Biochemist: How does a nanobody cover a surface where greasy methionine, leucine and isoleucine side chains lie among aspartates, arginines and a lysine? That is the problem posed by this HPr domain-containing protein from Coriobacteriales.

The target sequence is: MVELTHTIKDTLGFHARSVMLVSNECARWKSDMVVAHGSREASADDPIALMGLEAHKGDTISVKISGPDEQDAADFVAHLLRRL

The starting nanobody is: EVQLVESGGGLVQPGGSLRLSCAASGFTLSNYLMHWVRQAPGKGLEWIGRINSDDNIRYAPSLKSLVTISRDNSKNTLYLQMNSLRAEDTATYYCVRPLSEYDDDEITHWGQGTTVTVSS

Predicted starting complex, target first:
């Protein structure tokens, strides 16, 4: 299991476009990805649940990645998060 | 150019089964991540599941035993098989092609939806 953390810099927060990019990346890997904001968690497979995390600029999210390709997936997701 | 047309909805009795279709045009369906989502009357959107270009399928945990996603590449058509239907499955069902980071298209593509009504 690999855990990433990221503080959102986008002025719109973790919004529909950012959510969809994370969800798309999840679908490219065999690993499961769970995104958390505070006590709220959502599978990255479910873009609707990801929007429900209500993470805004300045909020910190975590991404837990578990599976056979978890390290490669985590490297890619880390690059994706830097754009958020 | 990109179009998604859902069909197969209708009135069905509780416990029944129904197969929904999503006919795609303007792109090759098997090359894209595709989702099924639904919206019950007066409620928000609910994710059902998705299939990626490698045929890996994931479902919402609450629906996993009730639904099956499949694709017929020769017809460029995505399917949602629903079994053991209940009144709470009454909704408009949509297939969705999400926005891709290397796609010049800035919108997520949705079909028009097909309505399923589960009523005795």
């Amino acid at each position: 299991m690999v855990e990433l953390t990221h503080t959102i810099k986008d002025t719109l927060g973790f919004h529909a476009r950012s959510v969809m990019l994370v969800s798309n990346e999840c679908a490219r890997w065999k690993s499961d990805m769970v995104v958390a904001h505070g006590s709220r968690e959502a599978s990255a497979d479910d873009p609707i649940a990801l929007m429900g995390l209500e993470a805004h600029k300045g909020d910190t999210i975590s991404v837990k990645i578990s599976g056979p390709d978890e390290q490669d997936a985590a490297d890619f997701v880390a690059h994706l998060l830097r754009r958020l | 150019e990109v179009q998604l047309v859902e069909s197969g909805g209708g009135l069905v009795q509780p416990g029944g089964s129904l197969r929904l279709s999503c006919a795609a045009s303007g792109f090759t369906l098997s090359n894209y991540l595709m989702h099924w989502v639904r919206q019950a009357p007066g409620k928000g959107l609910e994710w059902i599941g998705r299939i990626n270009s490698d045929d890996n399928i994931r479902y919402a945990p609450s629906l996993k035993s009730l639904v099956t996603i499949s694709r017929d590449n020769s017809k460029n058509t995505l399917y949602l098989q629903m079994n053991s239907l209940r009144a709470e499955d009454t909704a408009t069902y949509y297939c969705v092609r999400p926005l891709s980071e290397y796609d010049d298209d800035e919108i997520t593509h949705w079909g028009q939806g097909t309505t399923v009504t589960v009523s005795s």

Structural biologist: All structures and outcomes here are computed predictions about the interface, not measurements. Numbering runs sequentially along each chain rather than by an antibody scheme, and substitutions are always in the binder.

Biochemist: Does the first step, R58N with S100F, leave affinity intact?

Structural biologist: No, predicted affinity drops sharply. R58, in CDR2, forms salt bridges with target D32 and D45 and hydrogen-bonds to the target's K30 backbone, while S100, in CDR3, only grazes target N24. The variant has no reliable placement. Losing the positive charge may explain that, though phenylalanine could contribute.

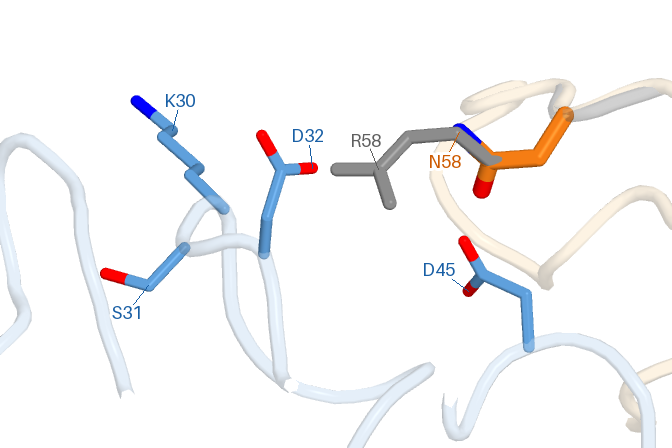
R58N, overlaid on the earlier pose, with the old side chain gray, the new one orange, and target K30, S31, D32 and D45 blue. Throughout, dashed lines are the polar contacts of just the one model drawn; the text follows the consensus of the predictions, so the two can differ.

Biochemist: Which direction does binding move with R50Y and E101Q?

Structural biologist: Far downward, in the prediction. R50 in CDR2 pairs with target D45, and E101 in CDR3 with target R83. Neither neutral replacement can form a salt bridge, which may be why no convincing complex emerges.

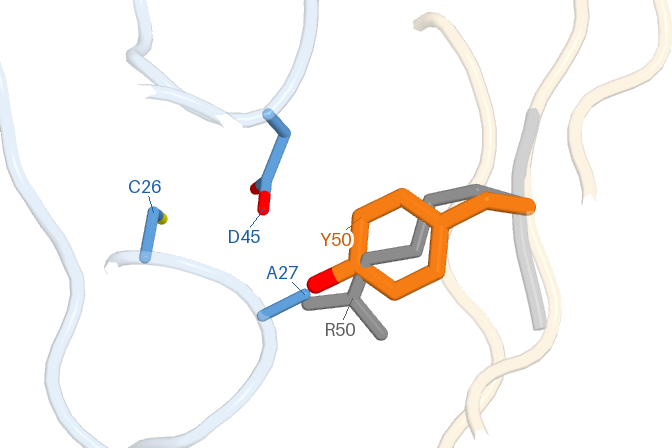
R50Y, overlaid on the earlier pose, beside target C26, A27 and D45.

Biochemist: Can N52Y with E106D be regarded as beneficial?

Structural biologist: No, it is predicted to be detrimental. In CDR2, N52 hydrogen-bonds to the target's A27 backbone; tyrosine instead rests against target R28, and binder N56 takes over that bond. In CDR3, position 106 goes from brushing target R17 to forming a salt bridge with it. The new contacts don't explain the decline.

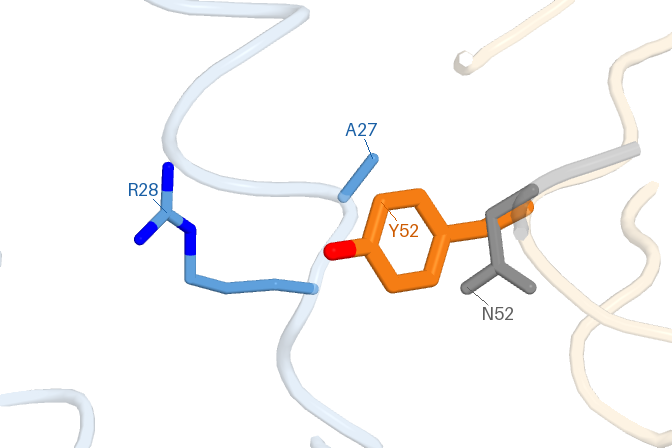
N52Y beside target A27 and R28.

Biochemist: Should R58K with Y102Q be avoided?

Structural biologist: Not necessarily; modelled binding is about the same. Lysine loses the bond to the target's K30 backbone but keeps the bridges to D32 and D45. In CDR3, glutamine gives up tyrosine's packing and hydrogen bond with target R28, while binder E101 gains contact with target L21. The start remains the best design so far.

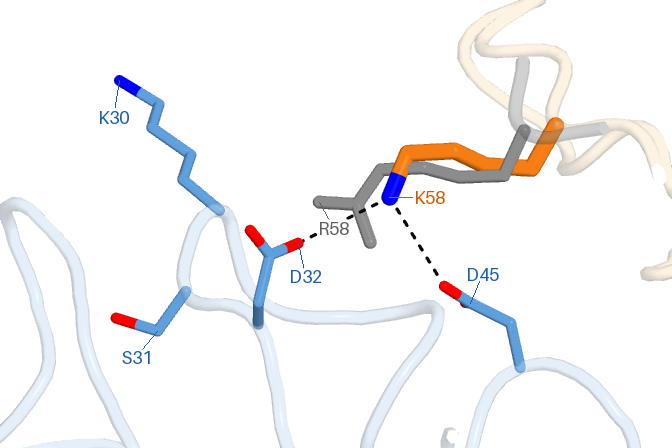
R58K beside target K30, S31, D32 and D45.

Biochemist: Does affinity survive R58M with Y102Q?

Structural biologist: No, computed affinity falls steeply, with no dependable pose. This differs from the previous variant only in having methionine rather than lysine at 58. Both are long and flexible, so I infer that target D32 and D45 need a positive partner.

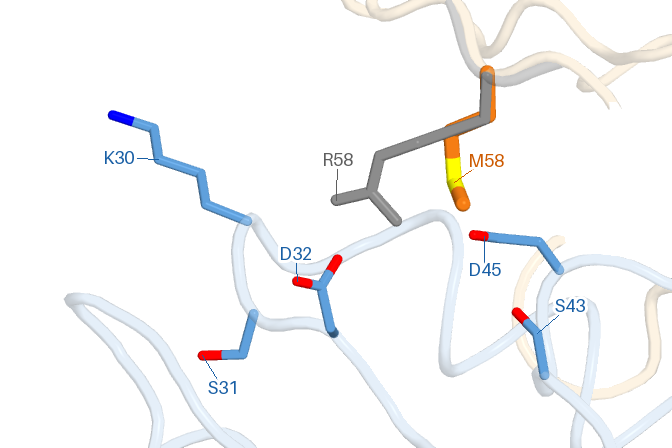
R58M, overlaid on the earlier pose, beside target K30, D32, S43 and D45.

Biochemist: Which way does binding go with S100R and E106M?

Structural biologist: Downward, as modelled. Arginine merely skims target N24, as serine does, and methionine packs against target R17 where glutamate hardly reaches it. The loop becomes more positive near the target's arginines, which might be unfavorable, but the contacts give no clear cause.

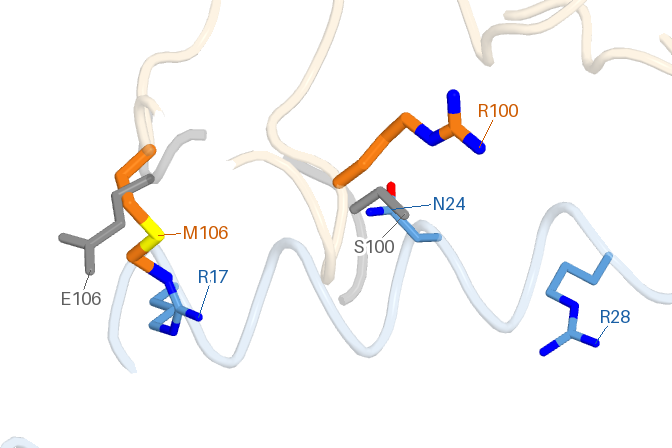
S100R and E106M beside target R17, N24 and R28.

Biochemist: Do R58H and P98Y help engage the target?

Structural biologist: No, they are predicted to be very harmful, leaving the binder's placement uncertain. Histidine, shorter and mostly neutral, probably cannot replace arginine's bridges to target D32 and D45. P98 lies against target M20, and tyrosine there could also reshape CDR3.

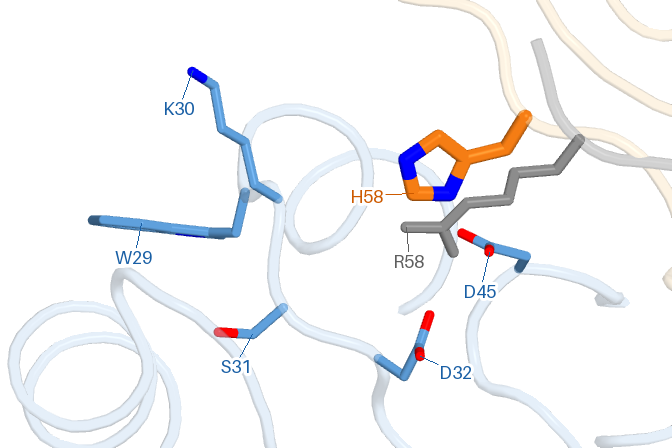
R58H beside target W29, K30, S31, D32 and D45.

Biochemist: Should a designer steer clear of N56D with I107T?

Structural biologist: No, this step boosts predicted binding and becomes the best design so far. Neither position, in CDR2 and CDR3 respectively, steadily touches the target before or after. Elsewhere, binder W47 gains packing with target I48 as binder V37 loses it, binder L99 reaches target L21, and binder S100 hydrogen-bonds to target N24. The benefit may come from a subtle reseating.

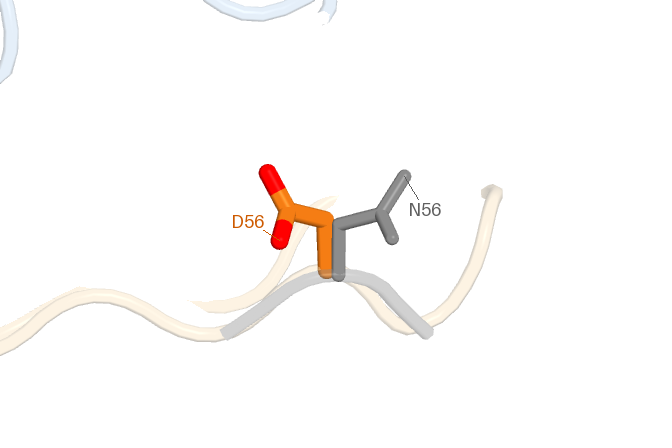
N56D, with no target residue near enough to show.

Biochemist: On that new background, do L33S and E101G preserve affinity?

Structural biologist: No, expected affinity plunges, and no trustworthy pose remains. L33, in CDR1, packs against target N24 and A27. E101 bridges to target R83 and bonds through its backbone to target E25, despite their like charges. The small replacements presumably sacrifice both packing and charge pairing.

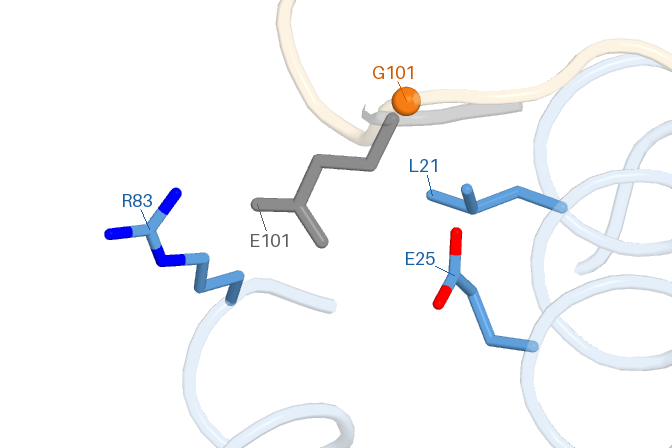
E101G beside target L21, E25 and R83.

Biochemist: Where do L33F and R58W take binding?

Structural biologist: Steeply downward in the prediction, without a credible complex. Tryptophan cannot supply arginine's charge to target D32 and D45, and phenylalanine may crowd leucine's spot against target N24 and A27. Their effects can't be separated.

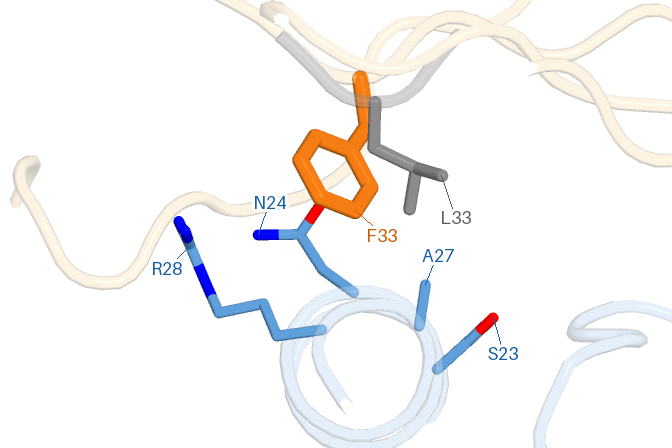
L33F beside target S23, N24, A27 and R28.

Biochemist: Is L99Q with S100T beneficial?

Structural biologist: No, it is computed to be inconsequential, and isn't carried forward. Glutamine loses leucine's packing against target R17, M20 and L21 but keeps the backbone hydrogen bond to target N24. Threonine loses serine's bonds to target N24 and R28. Other CDR3 contacts fade too, while binder R50 gains packing with target A27. These two side chains seem replaceable.

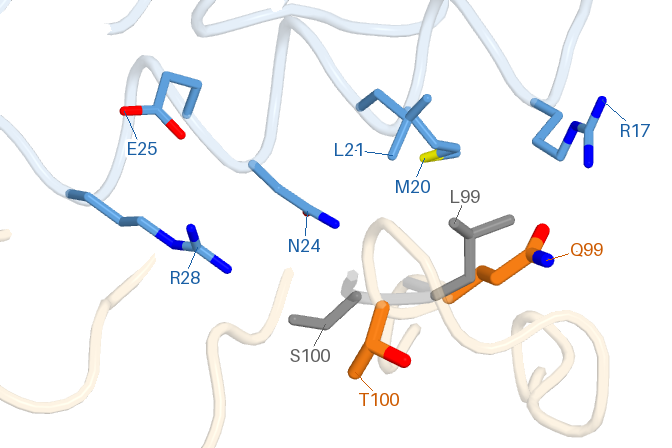
L99Q and S100T beside target R17, M20, L21, N24 and R28.

Biochemist: Is R50G with R58L something to avoid?

Structural biologist: Yes, predicted binding drops drastically. Both arginines pair with target D45, and R58 also with target D32. Glycine and leucine leave those carboxylates without their partners, plausibly explaining why the binder finds no settled position.

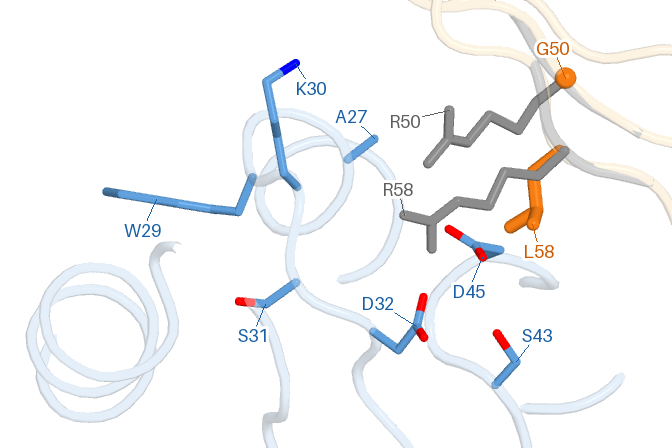
R58L and R50G, overlaid on the earlier pose, beside target A27, K30, D32 and D45.

Biochemist: Does affinity hold with L33D and S100G?

Structural biologist: No, modelled affinity falls a long way, and the pose is unreliable. Aspartate puts a charge where leucine covers target N24 and A27, probably a costly place to shed water. Glycine removes serine's hydroxyl near target N24 and R28 and may loosen the loop.

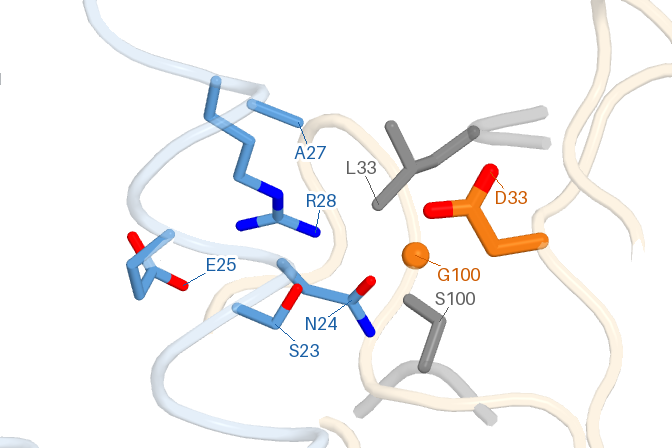
L33D and S100G beside target S23, N24, E25, A27 and R28.

Biochemist: Which direction does binding move with S100Q and E106L?

Structural biologist: Upward, by prediction, making this the best design so far. Glutamine gives up serine's hydrogen bonds and only brushes target N24; leucine loses glutamate's backbone bond to target R17 and scarcely meets it. Binder R50 gains packing with target A27, but binder E101 loses its bond to target E25, and binder Y102 its packing with target R28. The contacts don't explain the improvement.

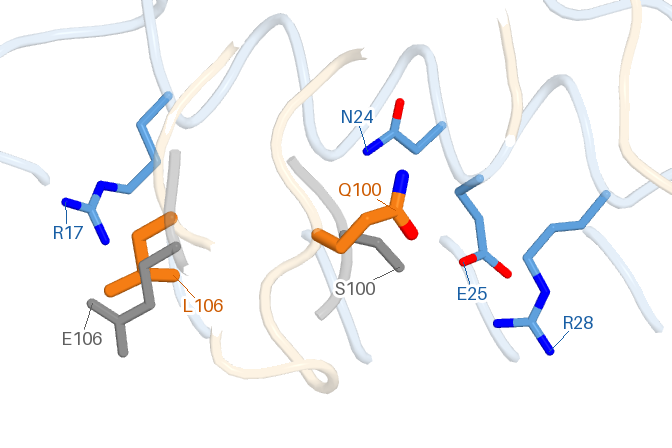
S100Q and E106L beside target R17, N24, E25 and R28.

Biochemist: With those kept, can S30G and D104G be called beneficial?

Structural biologist: Yes, predicted binding improves, and both join the best design so far. Neither position, in CDR1 and CDR3 respectively, has a lasting target contact before or after, but binder E101 gains a salt bridge with target R17. Glycine's flexibility might let the loops adjust, though neither substitution can be credited alone.

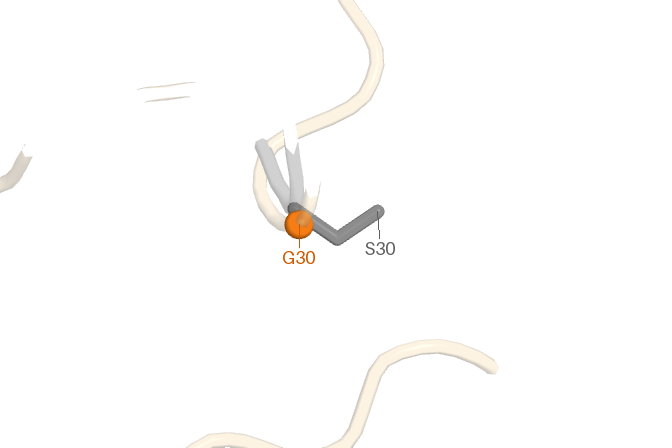
S30G, with no target residue near enough to show.

Biochemist: Should R58H with E101D be avoided?

Structural biologist: Yes, computed binding is far weaker, with no clear placement. Histidine probably forfeits the bridges to target D32 and D45. E101 now spans target R17 and R83 while resting against target L21, and aspartate offers the same charge with less reach.

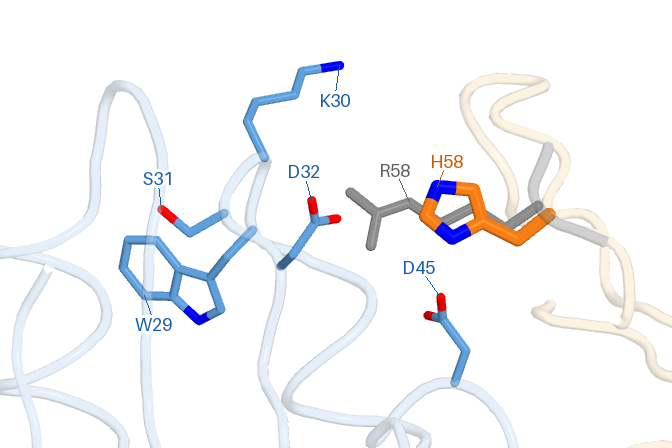
R58H beside target W29, K30, S31, D32 and D45.

Biochemist: Do L33H and E101D leave affinity intact?

Structural biologist: No, predicted affinity drops heavily. Histidine still packs against target N24 and A27, and aspartate keeps its contacts with target L21 and R83, but the bridge to target R17 is gone. Shorter reach at 101, greater polarity at 33, or both could be responsible.

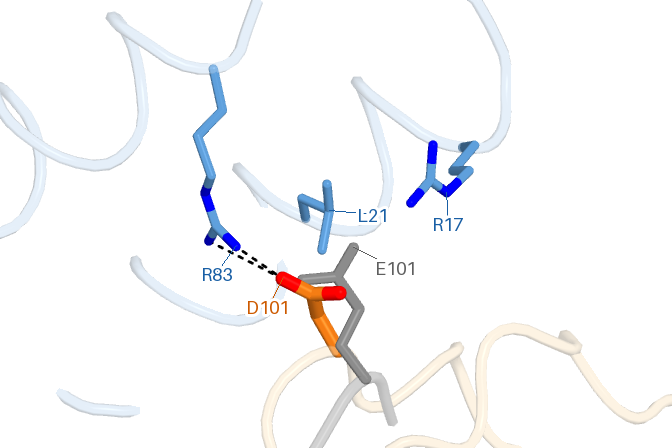
E101D beside target R17, L21 and R83.

Biochemist: Which design comes out best overall?

Structural biologist: The one carrying S30G, N56D, S100Q, D104G, E106L and I107T. It is predicted to bind far better than the start, with a confidently modelled interface in which binder D56 now forms a salt bridge with target K30.

Its sequence is: EVQLVESGGGLVQPGGSLRLSCAASGFTLGNYLMHWVRQAPGKGLEWIGRINSDDDIRYAPSLKSLVTISRDNSKNTLYLQMNSLRAEDTATYYCVRPLQEYDGDLTTHWGQGTTVTVSS

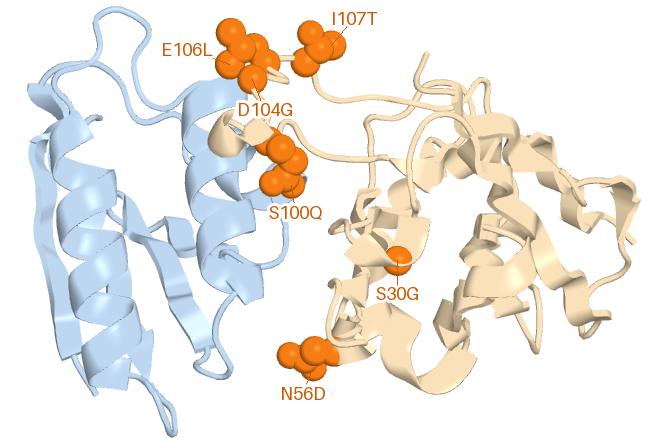
The final complex, with the target pale blue, the binder pale orange, and side chains that differ from the start as orange spheres.

Biochemist: So what does this target want from a binder?

Structural biologist: The predictions favor positive side chains facing target D32 and D45, supplied by binder R50 and R58. The evidence is clearest at 58, where lysine serves and methionine does not. They also favor glutamate at binder 101, long enough to span target R17 and R83, and leucine at binder 33 against target N24 and A27, although those preferences come from paired substitutions.

Around these, binder N52 bonds to the target's A27 backbone, binder H35, L45 and W47 cover target P47 and I48, and binder P98 and L99 meet target M20, with glutamine tolerated at 99.

Avoid neutralizing the two arginines, shortening or neutralizing E101, or making position 33 polar or bulkier. The predicted gains come from keeping that core and varying the loop positions around it, where an extra contact does not necessarily mean a better design.